# Single-residue replacements in a minibinder against a Campylobacterales toxin

The target was a toxin from Campylobacterales.

Target sequence: MYKWNEDKNSTLKSQRGFSFDDVLSEMKENGVLDNYKHPNVDKYPNQYIYVIELGGYVHYVPYVFDGDDIFLKNIIPSRKLHKKYAKEK

Starting binder sequence: SIREELADNILEKLNEVLEQANEAAGGDEAIKGKLKVIFKKENKVIRIDDLDKLIKAVIKLLEELIETIKDNPELKAKAEELYNRAKALQ

This is the structural model for those sequences.
Amino acid sequence: MYKWNEDKNSTLKSQRGFSFDDVLSEMKENGVLDNYKHPNVDKYPNQYIYVIELGGYVHYVPYVFDGDDIFLKNIIPSRKLHKKYAKEK
Amino acid sequence: SIREELADNILEKLNEVLEQANEAAGGDEAIKGKLKVIFKKENKVIRIDDLDKLIKAVIKLLEELIETIKDNPELKAKAEELYNRAKALQ
């Protein structure tokens, strides 16, 4: 089950044009581009990353496990990941 | 290129400062409104392909951010450091 903070969800919709609901819809329809443990293990020891395309641009979605659930923390656009993972026509 | 990599790093850190500024603004609707405009501009700036145009746009974005958060000395200092780095790439 996916969870998130509702105040953060509303803020993301306002600032980025996407919410965690949009992330879930995209994952169900097209899956993720990548999924891995956060490379900065010292700063983020229990954090994982979904890489996903939203609105034609690549974002990463940091998440943590909460028992059997997944807590989504943010949606962040990335030029670096876009150059690496952007879908070809 | 090293120059593009440095510019990408500045943009990532700019986003971090912008998010911290939004959190620090709390219920200040005037500051939140200005930050929302900066977030929307950031969404466009990240799509700029031409490196010289990207660096110029990042500098302008940092000028707007610095003015918006001028009453927060810690975040202002972080944004000013990024501004100086971006100017050095110009």
């Amino acid at each position: 089950m996916y969870k998130w903070n509702e105040d953060k969800n509303s803020t993301l919709k306002s600032q980025r044009g996407f919410s965690f609901d949009d992330v879930l819809s995209e994952m169900k329809e097209n899956g993720v581009l990548d999924n891995y443990k956060h490379p900065n293990v010292d700063k983020y020891p229990n954090q994982y990353i979904y890489v996903i395309e939203l609105g034609g641009y690549v974002h990463y979605v940091p998440y943590v496990f909460d028992g059997d659930d997944i807590f989504l923390k943010n949606i962040i656009p990335s030029r670096k990941l876009h150059k690496k993972y952007a879908k070809e026509k | 290129s090293i120059r593009e990599e440095l510019a990408d790093n500045i943009l990532e850190k700019l986003n971090e400062v912008l998010e911290q500024a939004n959190e620090a603004a709390g219920g200040d609707e005037a500051i939140k409104g200005k930050l929302k405009v900066i977030f929307k501009k950031e969404n466009k700036v990240i799509r700029i392909d031409d490196l010289d145009k990207l660096i110029k746009a990042v500098i302008k974005l940092l000028e707007e951010l610095i003015e918006t958060i001028k009453d927060n000395p810690e975040l202002k200092a972080k944004a000013e450091e990024l501004y100086n780095r971006a100017k050095a790439l110009q």

Nothing was tested in the laboratory; all structures and effects on binding are a model's predictions.

## 1. L11W

The L11W variant was predicted to bind worse than the starting design. Leu11, in the binder's first helix, only grazed target Arg79, whereas tryptophan lay against target Pro77, and binder Ile46 gained contact with target Ser78. These added contacts did not explain the decline. Leu11 was retained.

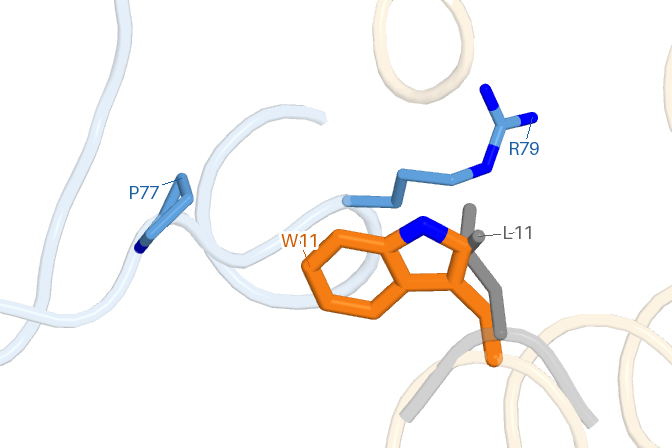
L11W with target Pro77 and Arg79, showing the old side chain in gray, the new one in orange and target residues in blue. These views use one predicted model apiece and draw its polar contacts as dashes; the text follows the consensus of the predictions, so the two can differ.

## 2. E4K

The E4K replacement was predicted to impair binding severely. Glu4, in the first helix, had formed salt bridges with target Arg79 and Lys83. Lysine still touched Lys83 but brought a positive charge close to both, probably turning attraction into repulsion. The starting sequence remained the working design.

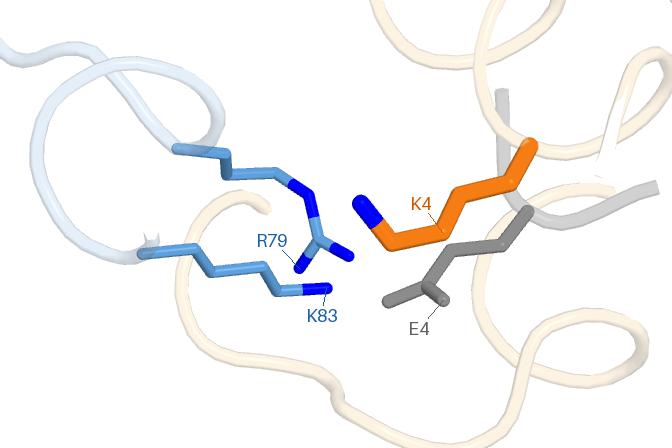
E4K with target Arg79 and Lys83.

## 3. F39L

With F39L, predicted binding was essentially unchanged. Phe39, in the second helix, rested against target Gln15 and Arg16, while leucine reached only Gln15. Elsewhere, binder Asn43 lost its hydrogen bonds to that pair and Ile46 lost side-chain packing with target Arg79. New contacts from binder Asp8 to target Lys80 and from binder Asn15 to target Ile76 may have compensated. The replacement was not kept.

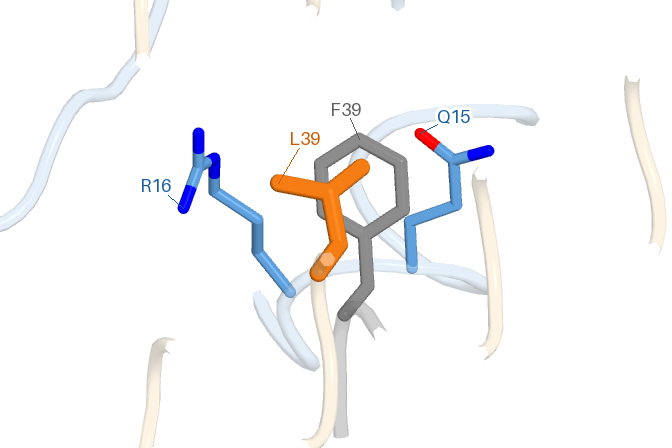
F39L beside target Gln15 and Arg16.

## 4. D8R

The D8R variant was expected to be a much weaker binder. Asp8, one helical turn from binder Glu4, also formed salt bridges with target Arg79 and Lys83. The variant could not be placed reliably on the target, so its contacts were unknown, although repulsion between arginine and this basic pair was a plausible cause. Asp8 stayed.

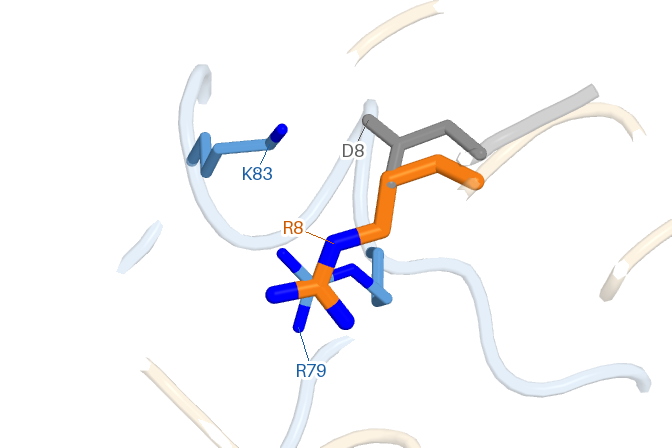
D8R, overlaid on the earlier design's pose, with target Arg79 and Lys83.

## 5. E19D

The E19D replacement was predicted to improve binding greatly. In the first helix, Glu19 formed a salt bridge with target Lys8 and a hydrogen bond with target Asn74. The shorter aspartate kept the hydrogen bond and paired with target Arg16 instead of Lys8.

Binder Asn15 gained contact with target Ile76 and a hydrogen bond to the backbone of target Pro77, and binder Lys36 met target Gln15, although binder Asn43 and Ile46 lost hydrogen bonds. The shorter acid may have let the first helix settle more favorably. This variant became the working design.

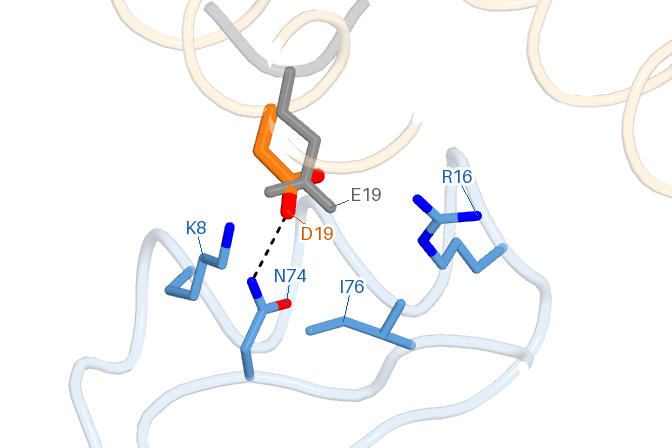
E19D among target Lys8, Arg16, Asn74 and Ile76.

## 6. E4D

The E4D variant was predicted to bind better than the working design. Aspartate preserved the salt bridges to target Arg79 and Lys83 while giving up glutamate's packing against Lys83. Other contacts also disappeared, including the bridge from binder Asp19 to target Arg16, so the contacts did not account for the gain. A less flexible acid may simply have cost less to hold in place. E4D was carried forward with E19D.

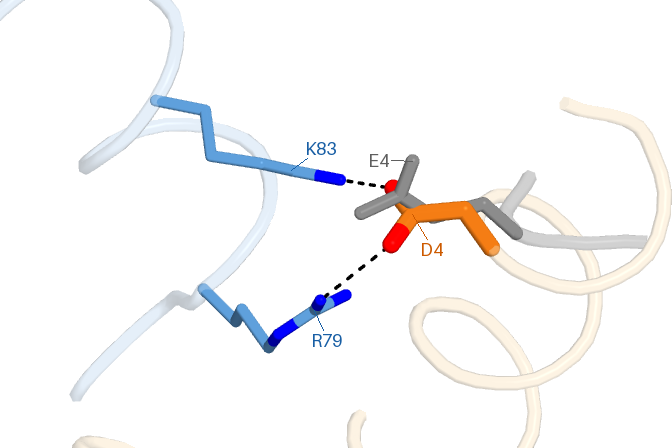
E4D facing target Arg79 and Lys83.

## 7. D4S

With D4S, the modelled interface deteriorated sharply. Serine offered a hydrogen bond to target Lys83 in place of aspartate's salt bridges to Arg79 and Lys83. Binder Leu11 also lost contact with Arg79. New backbone hydrogen bonds from binder Ile46 and Ile48 to that arginine apparently could not make up for the missing charge, and Asp4 was retained.

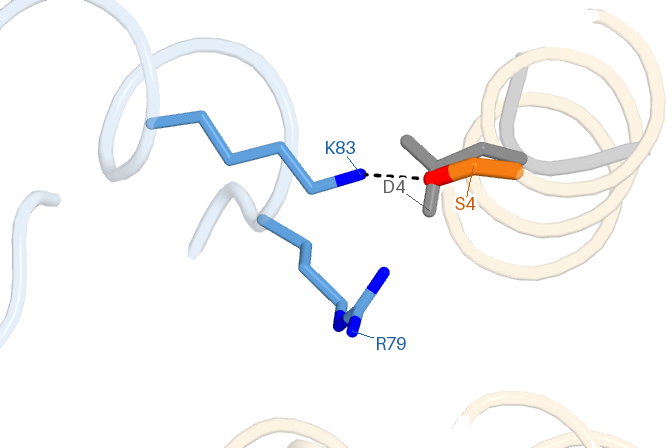
D4S with target Arg79 and Lys83.

## 8. L54A

The L54A variant was predicted to bind far worse. Leu54, in the third helix, lay against target Arg79, whereas alanine made no lasting contact with the target. This suggested that Arg79 needed nonpolar cover as well as acidic partners, though leucine may also have supported the binder's fold. The working design was unchanged.

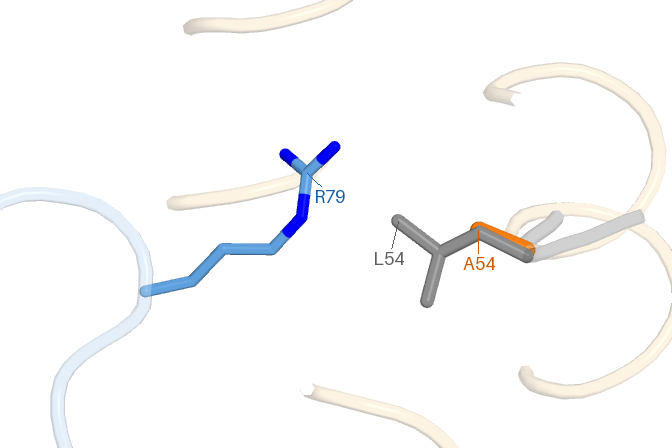
L54A near target Arg79.

## 9. K40Q

The K40Q variant was expected to be a stronger binder. Lys40, in the second helix, had only brushed target Gln15. Glutamine formed a hydrogen bond to the backbone of target Ser14, and binder Asn43 gained packing against target Arg16. The neutral amide probably helped secure this edge of the interface. K40Q joined the working design.

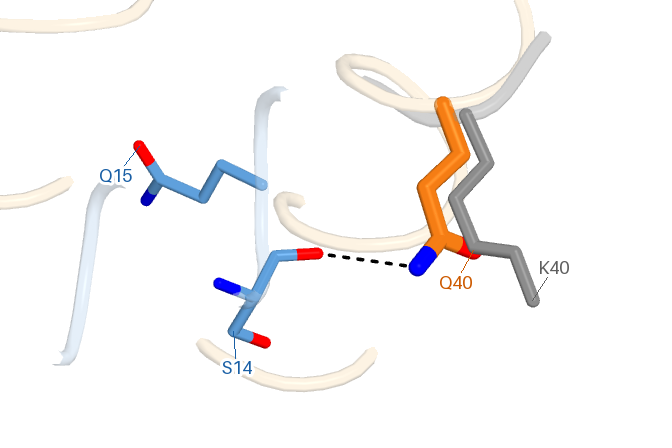
K40Q beside target Ser14 and Gln15.

## 10. R47M

The R47M replacement was predicted to leave binding about the same. Arg47, in the second helix, leaned on target Tyr57 and hydrogen-bonded to the backbone of target Gly55. Methionine kept only the Tyr57 contact, suggesting that the hydrogen bond contributed little. The replacement was not adopted.

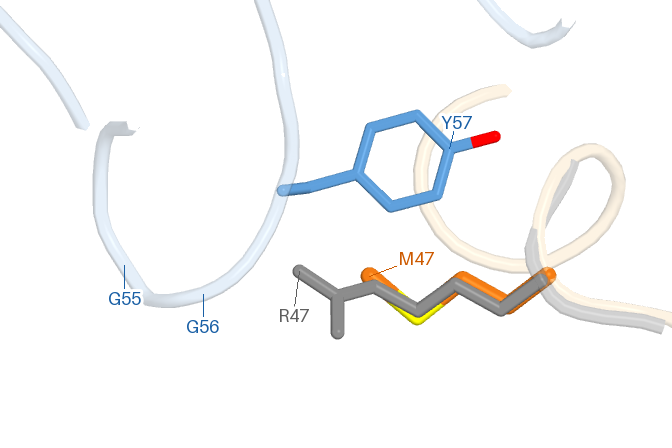
R47M with target Gly55, Gly56 and Tyr57.

## 11. D4L

The D4L replacement was predicted to impair binding heavily. Leucine scarcely reached target Arg79 and Lys83, aspartate's salt-bridge partners, and binder Asn15 lost its hold on target Ile76 and Pro77. New contacts at binder Asp19 and Lys36 did not offset this. As with lysine and serine, loss of the negative charge was the likely cause. Asp4 remained.

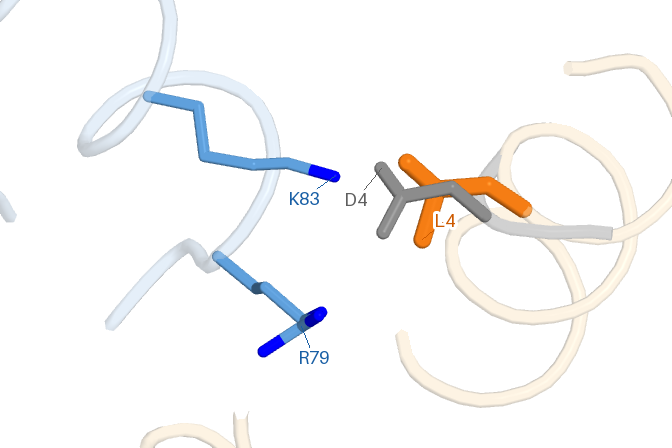
D4L near target Arg79 and Lys83.

## 12. Q40E

With Q40E, the modelled interface deteriorated. Glutamate lost the hydrogen bond to the backbone of target Ser14 and found no stable alternative. Binder Asn43 also disengaged from target Gln15 and Arg16. Glutamine can donate a hydrogen bond to a backbone carbonyl and charged glutamate cannot, which may explain the difference between two similarly shaped residues. Gln40 was kept.

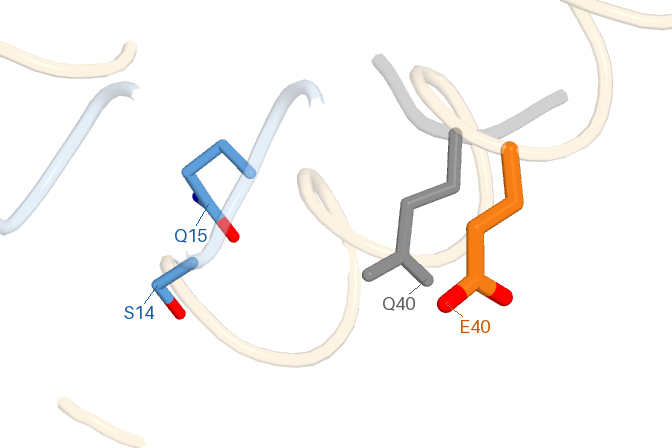
Q40E with target Ser14 and Gln15.

## 13. E16W

The E16W variant was predicted to bind about as well as the working design. Glu16, in the first helix, formed a salt bridge with target Lys43, while tryptophan made only glancing contact with target Lys43 and Tyr44. Unlike those at binder position 4, this bridge appeared dispensable. The replacement was not carried forward.

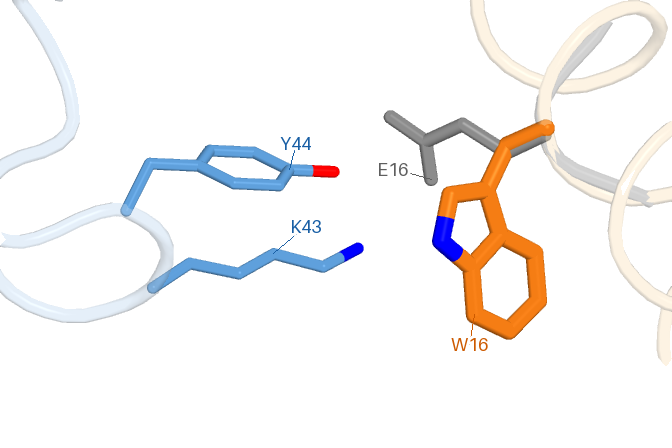
E16W beside target Lys43 and Tyr44.

## 14. E42W

The E42W variant was expected to be a far weaker binder. Glu42, in the second helix, formed a salt bridge with target Arg16; tryptophan instead sat against target Pro77. Binder Asn15 lost its contacts with target Ile76 and Pro77, and binder Leu11 lost contact with target Arg79. The missing charge and the intruding ring probably outweighed new polar contacts from binder Glu12 and Asp19. Glu42 was retained.

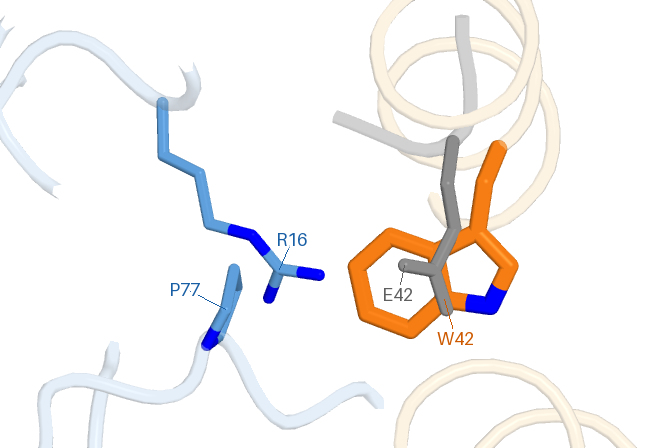
E42W with target Arg16 and Pro77.

## 15. K36G

The K36G replacement was predicted to impair binding. Lysine made only marginal contact with target Ser14, as glycine did with target Gln15. However, binder Asn15, Gln40 and Asn43 each lost a hydrogen bond to the target backbone. Because glycine tends to destabilize helices, it may have acted indirectly by loosening the second helix. Lys36 stayed.

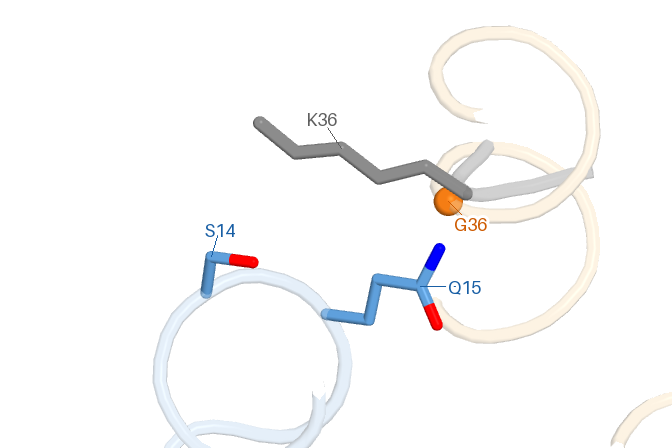
K36G near target Ser14 and Gln15.

## 16. F39H

The F39H variant was predicted to bind much worse. Histidine stayed against target Gln15 and added a hydrogen bond to it, but lost phenylalanine's contact with target Arg16. Binder Asn43 also lost packing there, and binder Asn15 lost its hydrogen bond to target Pro77. Leucine had given up the Arg16 contact without penalty, albeit in the starting design, so histidine's polarity was the more likely problem. Phe39 was kept.

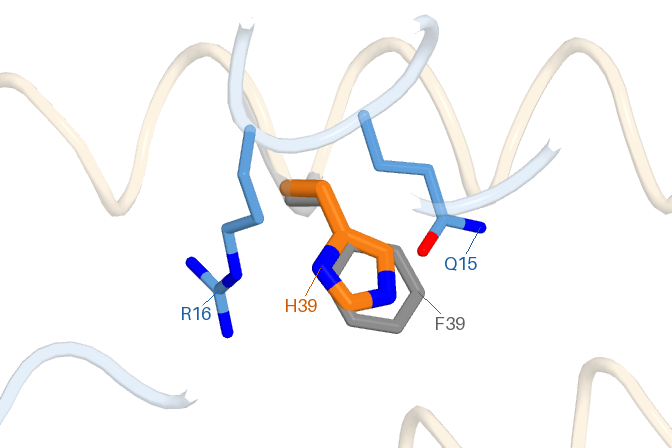
F39H with target Gln15 and Arg16.

## Final design and interface preferences

The best design of the series carried E4D, E19D and K40Q. It was predicted to bind far better than the starting design, and its interface was modelled with confidence.

Final binder sequence: SIRDELADNILEKLNEVLDQANEAAGGDEAIKGKLKVIFQKENKVIRIDDLDKLIKAVIKLLEELIETIKDNPELKAKAEELYNRAKALQ

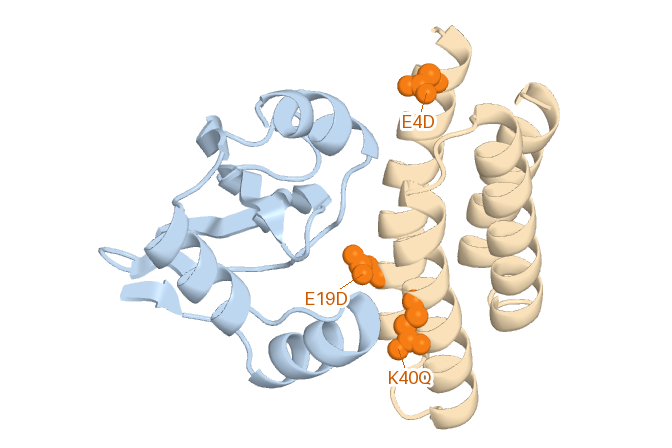
The final complex, with the target in pale blue, the binder in pale orange and the side chains that differ from the start as orange spheres.

The predictions favored acids at binder positions 4 and 8, facing target Arg79 and Lys83, with aspartate preferred at position 4 and binder Leu54 covering Arg79. Along target Ser14 to Arg16, they favored a hydrophobic residue at binder position 39, glutamine at 40 and glutamate at 42. Near target Asn74, aspartate was strongly preferred to glutamate at binder position 19. Binder Asn15, Asn22, Asn43 and Ile46 also made hydrogen bonds to the target but were never varied, while positions 16 and 47 each tolerated the one replacement tried.

The predictions argued against removing or reversing negative charge opposite target Arg79 and Lys83. They also disfavored, on the binder, alanine at position 54, tryptophan at 11 or 42, histidine at 39, glutamate at 40 and glycine at 36.